The target is an HPt domain-containing protein from Zhouia, possibly a single domain of it.

Target sequence: MKYQLDKLNELAAGDQEFIETIVAAFLEEVPGDLNSLKEAIAQEDFDAIYQYAHKLKPNLDLLGMEYAKNSILTIEKEAKGDQNIELIKSLIPDAVVYVDETILELKKDFQL

Starting nanobody binder (VHH), numbered sequentially like the target: EVQLVESGGGLVQAGGSLRLSCVASGILDSDHLHAWYRQPPGNERDWVATIFREFKSYADSVKGRFTVSRDNAKNTLYLQMNSLEPEDTATYYCWDYKRDIWGQGTLVTVSS

The predicted pose of the binder on its target:
């Protein structure tokens, strides 16, 4: 299972409709943000890389997507720091696969 | 950059009420999850309440006594605290989950 609801359950106090609304917002927002991050990396636009990595980070954290979160944290740090584009490019393919597979799991599990 | 500033804390007798405010220096988007946390003296931050769109959730210890709300026109979050108890003594922080930013806190002291 590529996601966990532990943190979301805490913040929503177990309210299922609340949880489902947040999952729906994730599914609406994250694919576009991920595509924008990929485009920013291809253009080596470090300000945009930072912005989209920063925007993705809380969504990945909320759903316990630790592998993708850790990759995005490193990408965010590099974009604002040393700007190691080779490291950024090395991390993004597997993070994208993880997020895309998680989106499919969420759609199935929440029938969205 | 968006900043959050809490206010409204102070000294109050047990059984009293306070309303805390959290003013954002930028747009306070209802599609962002916002929360109140509190840190009692010498302890860790504890979750108090969450607001996301029309959904609100509360920690068991404050349910029925505290109400979270948002005024989008004023870019302000509120925490209405009624029937205050000495155990409510803490520094209260507001949090914007999507931006991962916190205010500096406002101290609430409840005397017996």
């Amino acid at each position: 299972m590529k996601y966990q609801l532990d943190k979301l359950n805490e913040l929503a106090a177990g309210d299922q409709e609340f949880i489902e609304t947040i999952v729906a917002a994730f599914l609406e927002e994250v694919p576009g943000d991920l595509n924008s991050l990929k485009e920013a990396i291809a253009q080596e636009d470090f300000d945009a890389i930072y912005q989209y990595a920063h925007k993705l980070k809380p969504n990945l954290d909320l759903l316990g997507m630790e592998y993708a979160k850790n990759s995005i944290l490193t990408i965010e740090k590099e974009a604002k720091g040393d700007q190691n584009i080779e490291l950024i490019k090395s991390l993004i393919p597997d993070a994208v696969v993880y997020v895309d597979e998680t989106i499919l799991e969420l759609k199935k599990d929440f029938q969205l | 950059e968006v900043q959050l500033v809490e206010s409204g804390g102070g000294l109050v007798q047990a059984g009293g009420s306070l309303r805390l405010s959290c003013v954002a220096s930028g747009i306070l988007d209802s599609d962002h999850l916002h929360a109140w946390y509190r840190q009692p003296p010498g302890n860790e931050r504890d979750w108090v309440a969450t607001i996301f769109r029309e959904f609100k959730s509360y920690a068991d210890s404050v349910k029925g006594r505290f109400t979270v709300s948002r005024d989008n026109a004023k870019n302000t979050l509120y925490l209405q605290m009624n029937s205050l108890e000495p155990e409510d003594t803490a520094t209260y922080y507001c949090w914007d989950y999507k931006r991962d930013i916190w205010g500096q806190g406002t101290l609430v002291t409840v005397s017996s």

The structures and outcomes here are computed, so every effect on binding is a model's presumably reasonable guess and not a measurement.

Step 1 puts proline in place of the binder's Leu33 in CDR1 and leucine in place of Lys56 in CDR2. Leu33 only grazes the target's Ile22, and Lys56 its Phe18. The variant scores below the parent (the best design so far, here the starting one). It has no reliable pose. Proline may distort the backbone near the interface, but either mutation could be responsible.

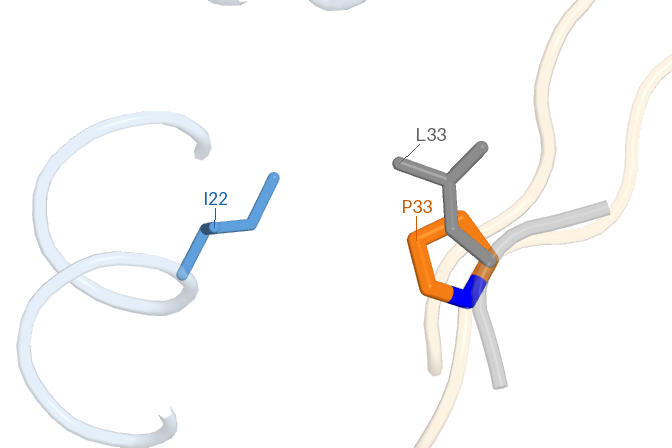
Proline in place of Leu33, overlaid on the parent's pose near the target's Ile22, with the old side chain gray, the new one orange and target residues blue. These views use one predicted model apiece and draw its polar contacts as dashes; some don't hold up in repeat predictions, and the text doesn't count them.

Step 2 tries methionine in place of the binder's Phe55 in CDR2 and arginine in place of Lys98 in CDR3. Phe55 lies against the target's Glu17, Phe18 and Thr21, while Lys98 forms a salt bridge with its Glu29. The pair scores about level with the parent and is not kept. Met55 covers the same patch, suggesting that a flexible chain can stand in for the ring. Arg98 gives up the salt bridge and rests on the target's Pro58.

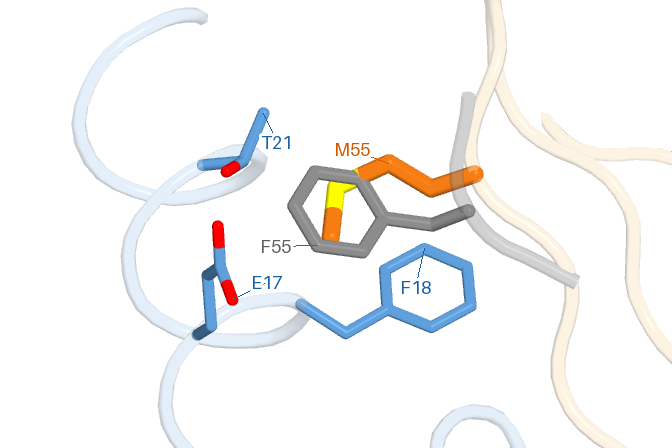
Methionine in place of Phe55, beside the target's Glu17, Phe18 and Thr21.

In step 3, the only mutation is tyrosine in place of the binder's Phe55, the ring on the target's Glu17, Phe18 and Thr21. This scores below the parent, and the model cannot place the binder with confidence. Tyrosine adds just a hydroxyl, which may be hard to accommodate at the tip of a rigid ring here.

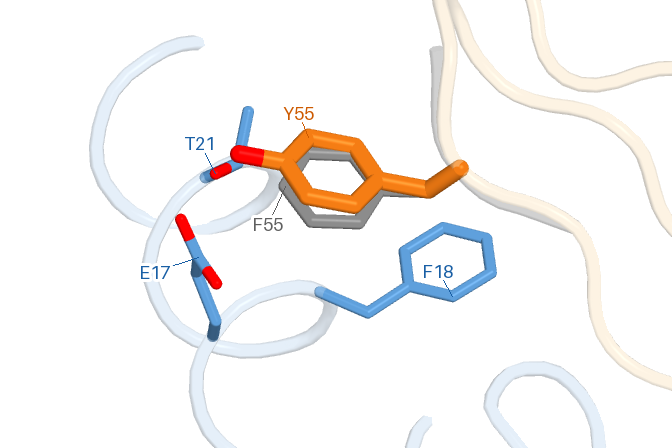
Tyrosine in place of Phe55, overlaid on the parent's pose by the target's Glu17, Phe18 and Thr21.

Step 4 makes two CDR2 mutations, asparagine in place of Arg53 and aspartate in place of Ser57. Arg53 brushes the target's Thr21 and Ala25. Ser57 hydrogen-bonds to the backbone of the target's Leu11 and sits against its Ala12 and Phe18. The result scores far below the parent, with no dependable pose. A carboxylate probably suits that snug, largely nonpolar spot poorly, though losing the arginine near an acidic helix could also matter.

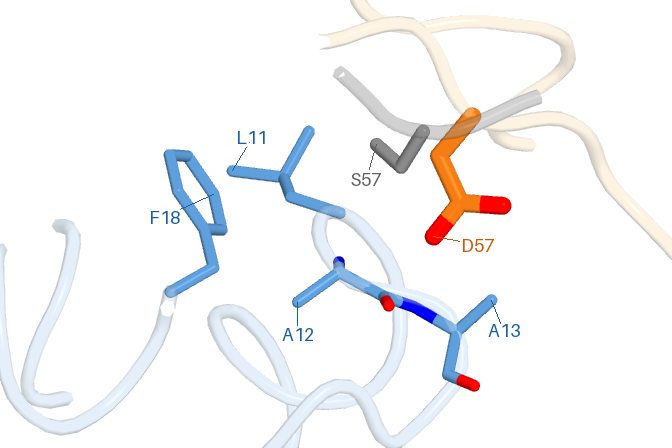
Aspartate in place of Ser57, with the target's Leu11, Ala12, Ala13 and Phe18.

Step 5 places tyrosine at both Phe52 and Phe55 of CDR2. Phe52 rests on the target's Phe18, Thr21 and Ile22, next to the patch under Phe55. The double mutant scores below the parent and yields no trustworthy pose. Tyr55 does the same by itself, so this says little about Tyr52.

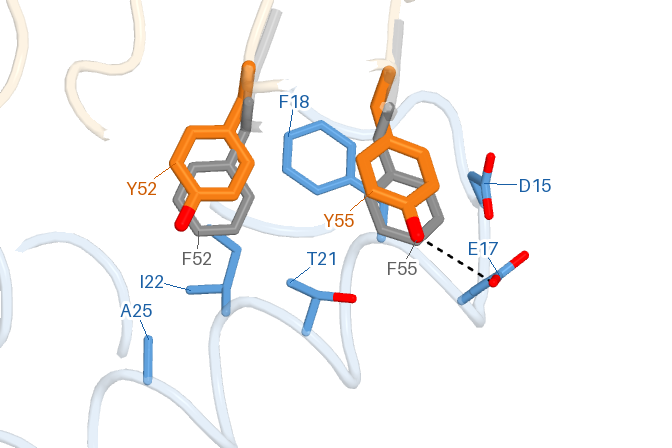
Tyrosines in place of Phe52 and Phe55, with the target's Asp15, Glu17, Phe18, Thr21, Ile22 and Ala25.

Step 6 combines methionine in place of the binder's Leu33, which lightly touches the target's Ile22, with glycine in place of Ser57, which bonds to its Leu11 backbone. Together they score far below the parent. The binding mode is uncertain. Glycine removes the serine hydroxyl and loosens the backbone, a plausible cost, but the methionine may contribute too.

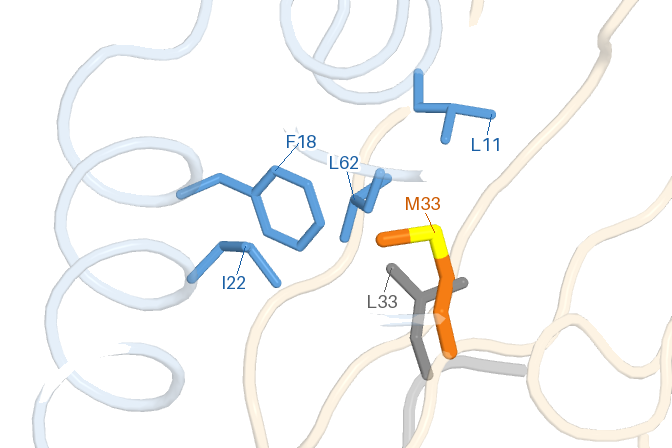
Methionine in place of Leu33, among the target's Leu11, Phe18, Ile22 and Leu62.

Step 7 tests arginine in place of the binder's Phe55, over the target's Glu17, Phe18 and Thr21. It scores about the same as the parent, which stays. Arg55 lies along Glu17 and Phe18, forms a salt bridge with Glu17 and hydrogen-bonds to Thr21. Elsewhere, the binder's Thr50 and Trp95 gain packing on the target's Leu11, and Lys98 on its Pro58. The new polar bonds may only repay the loss of the ring and the cost of taking a charge out of water.

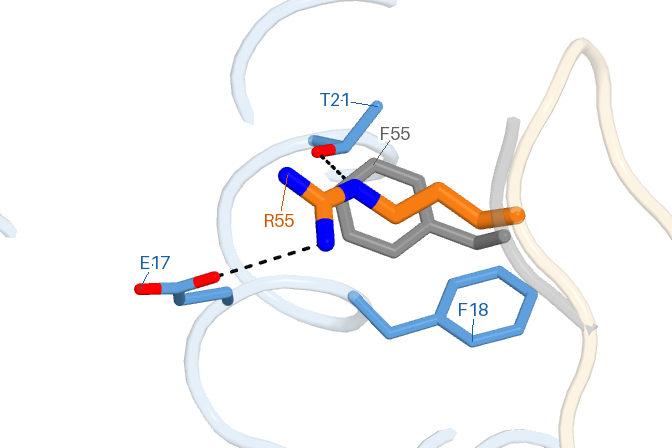
Arginine in place of Phe55, with the target's Glu17, Phe18 and Thr21.

Step 8 has glycine in place of the binder's Phe52 and tryptophan in place of Tyr97 in CDR3. Phe52 covers the target's Phe18, Thr21 and Ile22. Tyr97 lies on its Pro58 and Leu62 and hydrogen-bonds to the Pro58 backbone. This variant scores far below the parent, and no convincing pose emerges. Removing the ring likely leaves a hydrophobic gap, and tryptophan may crowd its site, but the two effects cannot be separated.

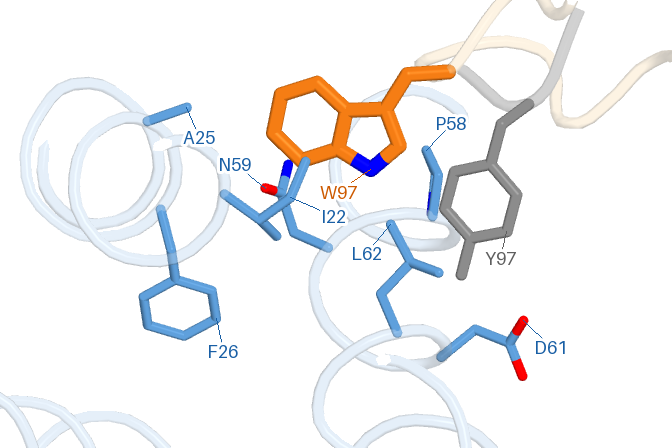
Tryptophan in place of Tyr97, with the target's Ile22, Ala25, Phe26, Pro58, Asn59, Asp61 and Leu62.

Step 9 pairs arginine in place of the binder's Phe55, on the target's Glu17, Phe18 and Thr21, with alanine in place of Lys98, the partner of its Glu29. The combination scores below the parent. The pose shifts, leaving Arg55 on Thr21 alone and Ala98 on the target's Pro58, while the binder's Ser57 loses its hold on Leu11, Ala12 and Phe18. The binder's Arg53 takes over Glu29, Phe52 reaches the target's Ala25, and Trp95 meets its Leu11. Since Arg55 alone is neutral, alanine is the likelier cause, perhaps because a long basic side chain at 98 helps orient the binder.

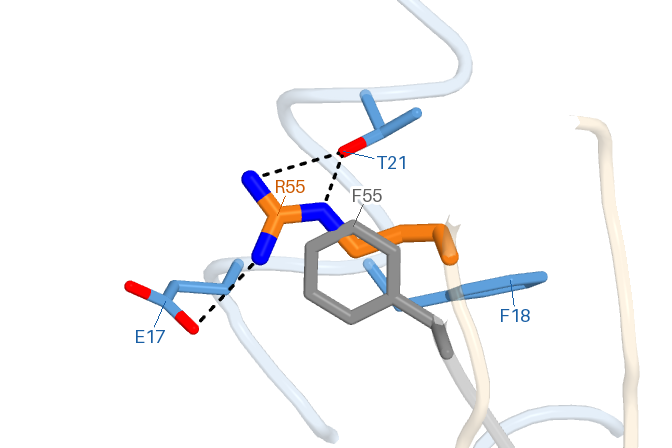
Arginine in place of Phe55, shown with the target's Glu17, Phe18 and Thr21.

Step 10 isolates glycine in place of the binder's Ser57, which bonds to the target's Leu11 backbone and touches its Ala12 and Phe18. The mutant scores below the parent and has no well-defined pose. Serine's small, hydrogen-bonding side chain appears to be an anchor. The drop is smaller than in step 6, suggesting that Met33 adds to the damage there.

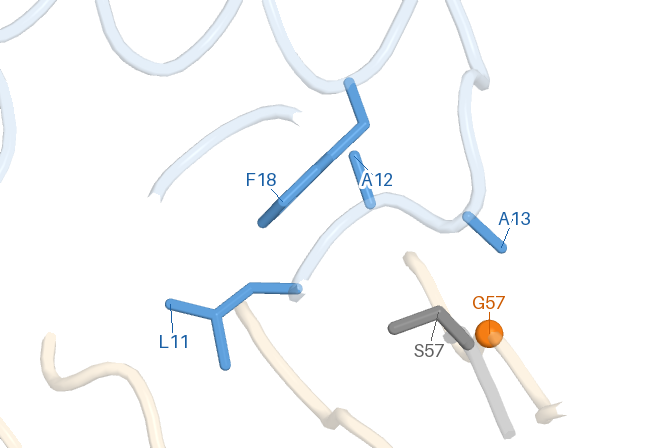
Glycine in place of Ser57, near the target's Leu11, Ala12, Ala13 and Phe18.

Step 11 puts asparagine in place of the binder's Tyr97, which contacts the target's Pro58 and Leu62 and bonds to the Pro58 backbone. The design scores above the parent and replaces it. Asn97 loses the hydrogen bond and only skims those residues, while the binder's Trp95 gains packing on the target's Leu11. A smaller side chain may let the binder seat better, although that Trp95 contact also appears in steps 7 and 9 without any benefit.

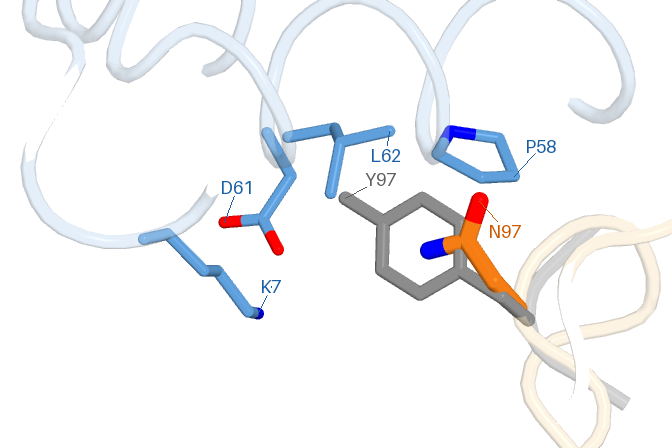
Asparagine in place of Tyr97, with the target's Lys7, Pro58, Asp61 and Leu62.

Step 12, on the Asn97 parent, introduces proline in place of the binder's Lys98, which is paired with the target's Glu29. It scores far below the parent, with the pose left unresolved. Proline removes the charge and constrains the backbone, so it probably both breaks the salt bridge and reshapes the short CDR3.

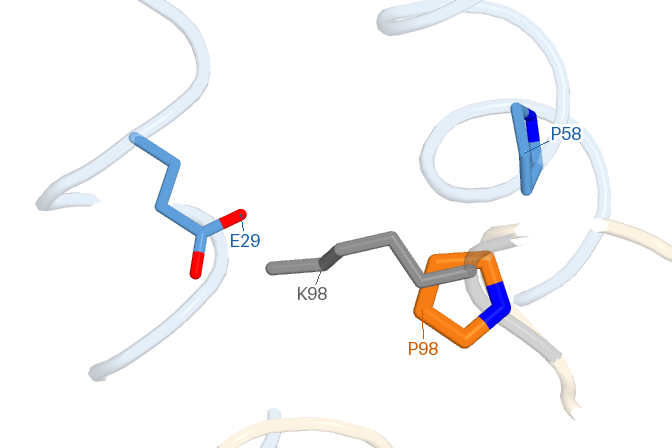
Proline in place of Lys98, overlaid on the parent's pose near the target's Glu29 and Pro58.

Step 13 brings in arginine in place of the binder's Phe55 and threonine in place of Lys56. The ring lies on the target's Glu17, Phe18 and Thr21, and the lysine just reaches its Phe18. This design scores above the parent, and both mutations are carried forward. Arg55 keeps the ring's packing and adds a salt bridge to Glu17 and a hydrogen bond to Thr21. Thr56 remains marginal, and the binder's Phe52 extends onto the target's Ala25. Arginine seems well matched to this partly acidic patch, but it is neutral in step 7, so the gain may depend on Thr56 or the inherited Asn97.

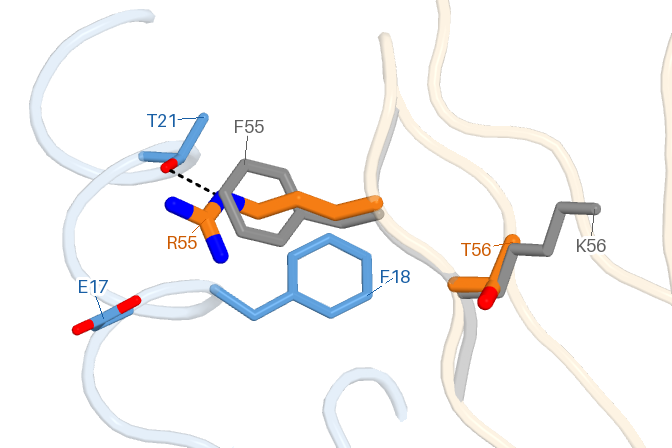
Arginine and threonine in place of Phe55 and Lys56, with the target's Glu17, Phe18 and Thr21.

Step 14 uses asparagine in place of the binder's Asp31 in CDR1, which has no persistent target contact, and arginine in place of Lys98, which pairs with the target's Glu29. The variant scores below the parent. Asn31 makes no lasting contact either, and Arg98 keeps the salt bridge but comes near the target's positively charged Lys55. Repulsion is possible, though neither mutation is tested alone.

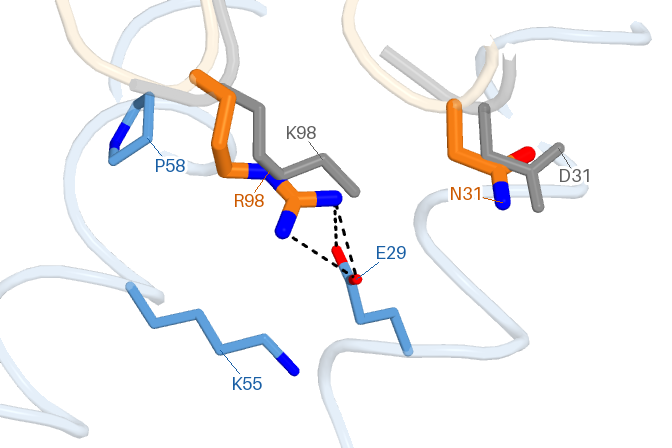
Arginine in place of Lys98 and asparagine in place of Asp31, with the target's Glu29, Lys55 and Pro58.

Step 15 changes CDR1, with threonine in place of Asp29 and methionine in place of His34. Neither original residue touches the target consistently. The pair scores above the parent and is kept. The new residues also stay off the target, the binder's Leu33 loses packing on the target's Leu11, and Lys98 now sits near the target's Lys55. These contacts do not explain the gain, which may come from the loop's own conformation. They also weaken repulsion as an explanation for step 14.

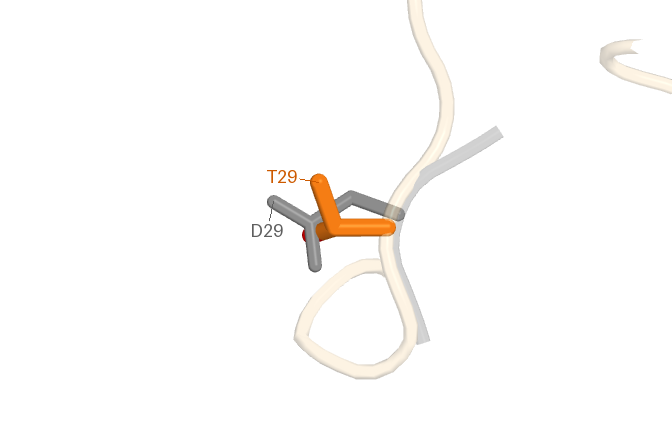
Threonine in place of Asp29, with no target residue near enough to draw.

Step 16 puts isoleucine in place of both Arg55 and Thr56 in CDR2. Arg55 packs against the target's Glu17, Phe18 and Thr21 and bonds to Glu17 and Thr21, while Thr56 grazes Phe18. The result scores far below the parent. Ile55 retains only the packing on Phe18 and Thr21, Ile56 has no stable contact, and the binder's Lys98 is no longer close to the target's Lys55. A short, branched side chain probably cannot reach Glu17 as phenylalanine, methionine and arginine can, although Ile56 may share the responsibility.

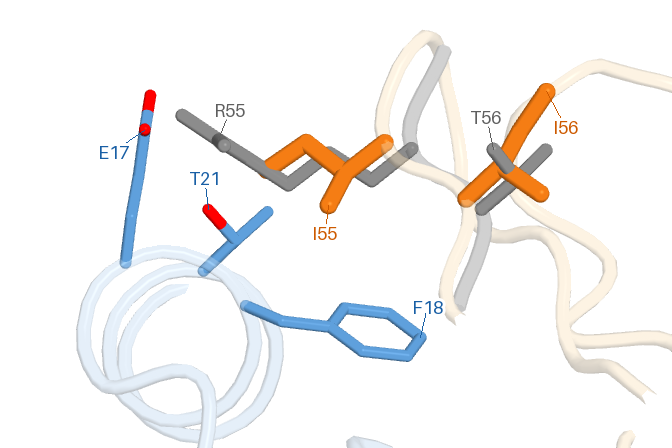
Isoleucines in place of Arg55 and Thr56, with the target's Glu17, Phe18 and Thr21.

The best design overall comes from step 15 and carries Thr29, Met34, Arg55, Thr56 and Asn97. It scores far above the starting nanobody, and its predicted interface is confident.

Final sequence: EVQLVESGGGLVQAGGSLRLSCVASGILTSDHLMAWYRQPPGNERDWVATIFRERTSYADSVKGRFTVSRDNAKNTLYLQMNSLEPEDTATYYCWDNKRDIWGQGTLVTVSS

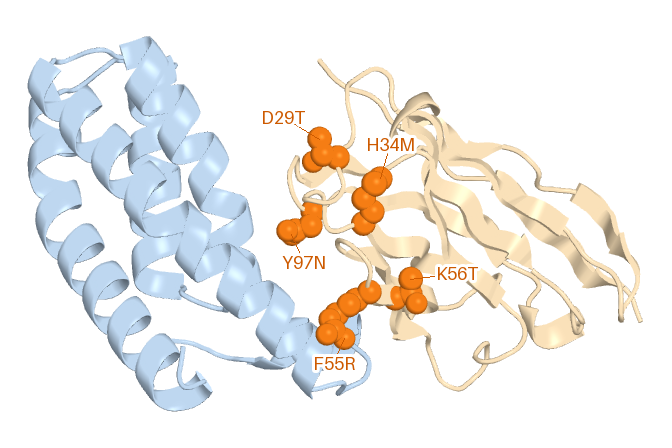
The final complex, with the target pale blue, the binder pale orange and the side chains that differ from the start as orange spheres.

The predictions favor a binder that covers the target's nonpolar surface around Leu11, Phe18 and Ile22 and meets the neighboring glutamates with basic side chains. The binder's Trp47, Thr50 and Trp95 gather around Leu11, and Thr50 and Ser57 hydrogen-bond to its backbone, with position 57 apparently needing a small hydroxyl side chain. Phe52 supplies a hydrophobic ring across the target's Phe18, Thr21, Ile22 and Ala25, and Leu33 adds packing on Ile22.

Binder position 55 suits a side chain that reaches the target's Glu17 while lying on Phe18 and Thr21, with arginine adding polar bonds. The binder's Arg53 and Lys98 pair with the target's Glu28 and Glu29. At binder position 97, beside the target's Leu62, the smaller asparagine is favored over tyrosine.

The clearest things to avoid in the binder are tyrosine at 55, glycine at 57 and proline at 98, each unfavorable by itself. Alanine at 98, methionine or proline at 33, glycine at 52, isoleucine at 55, aspartate at 57 and tryptophan at 97 are also suspect, though each is seen only alongside another mutation.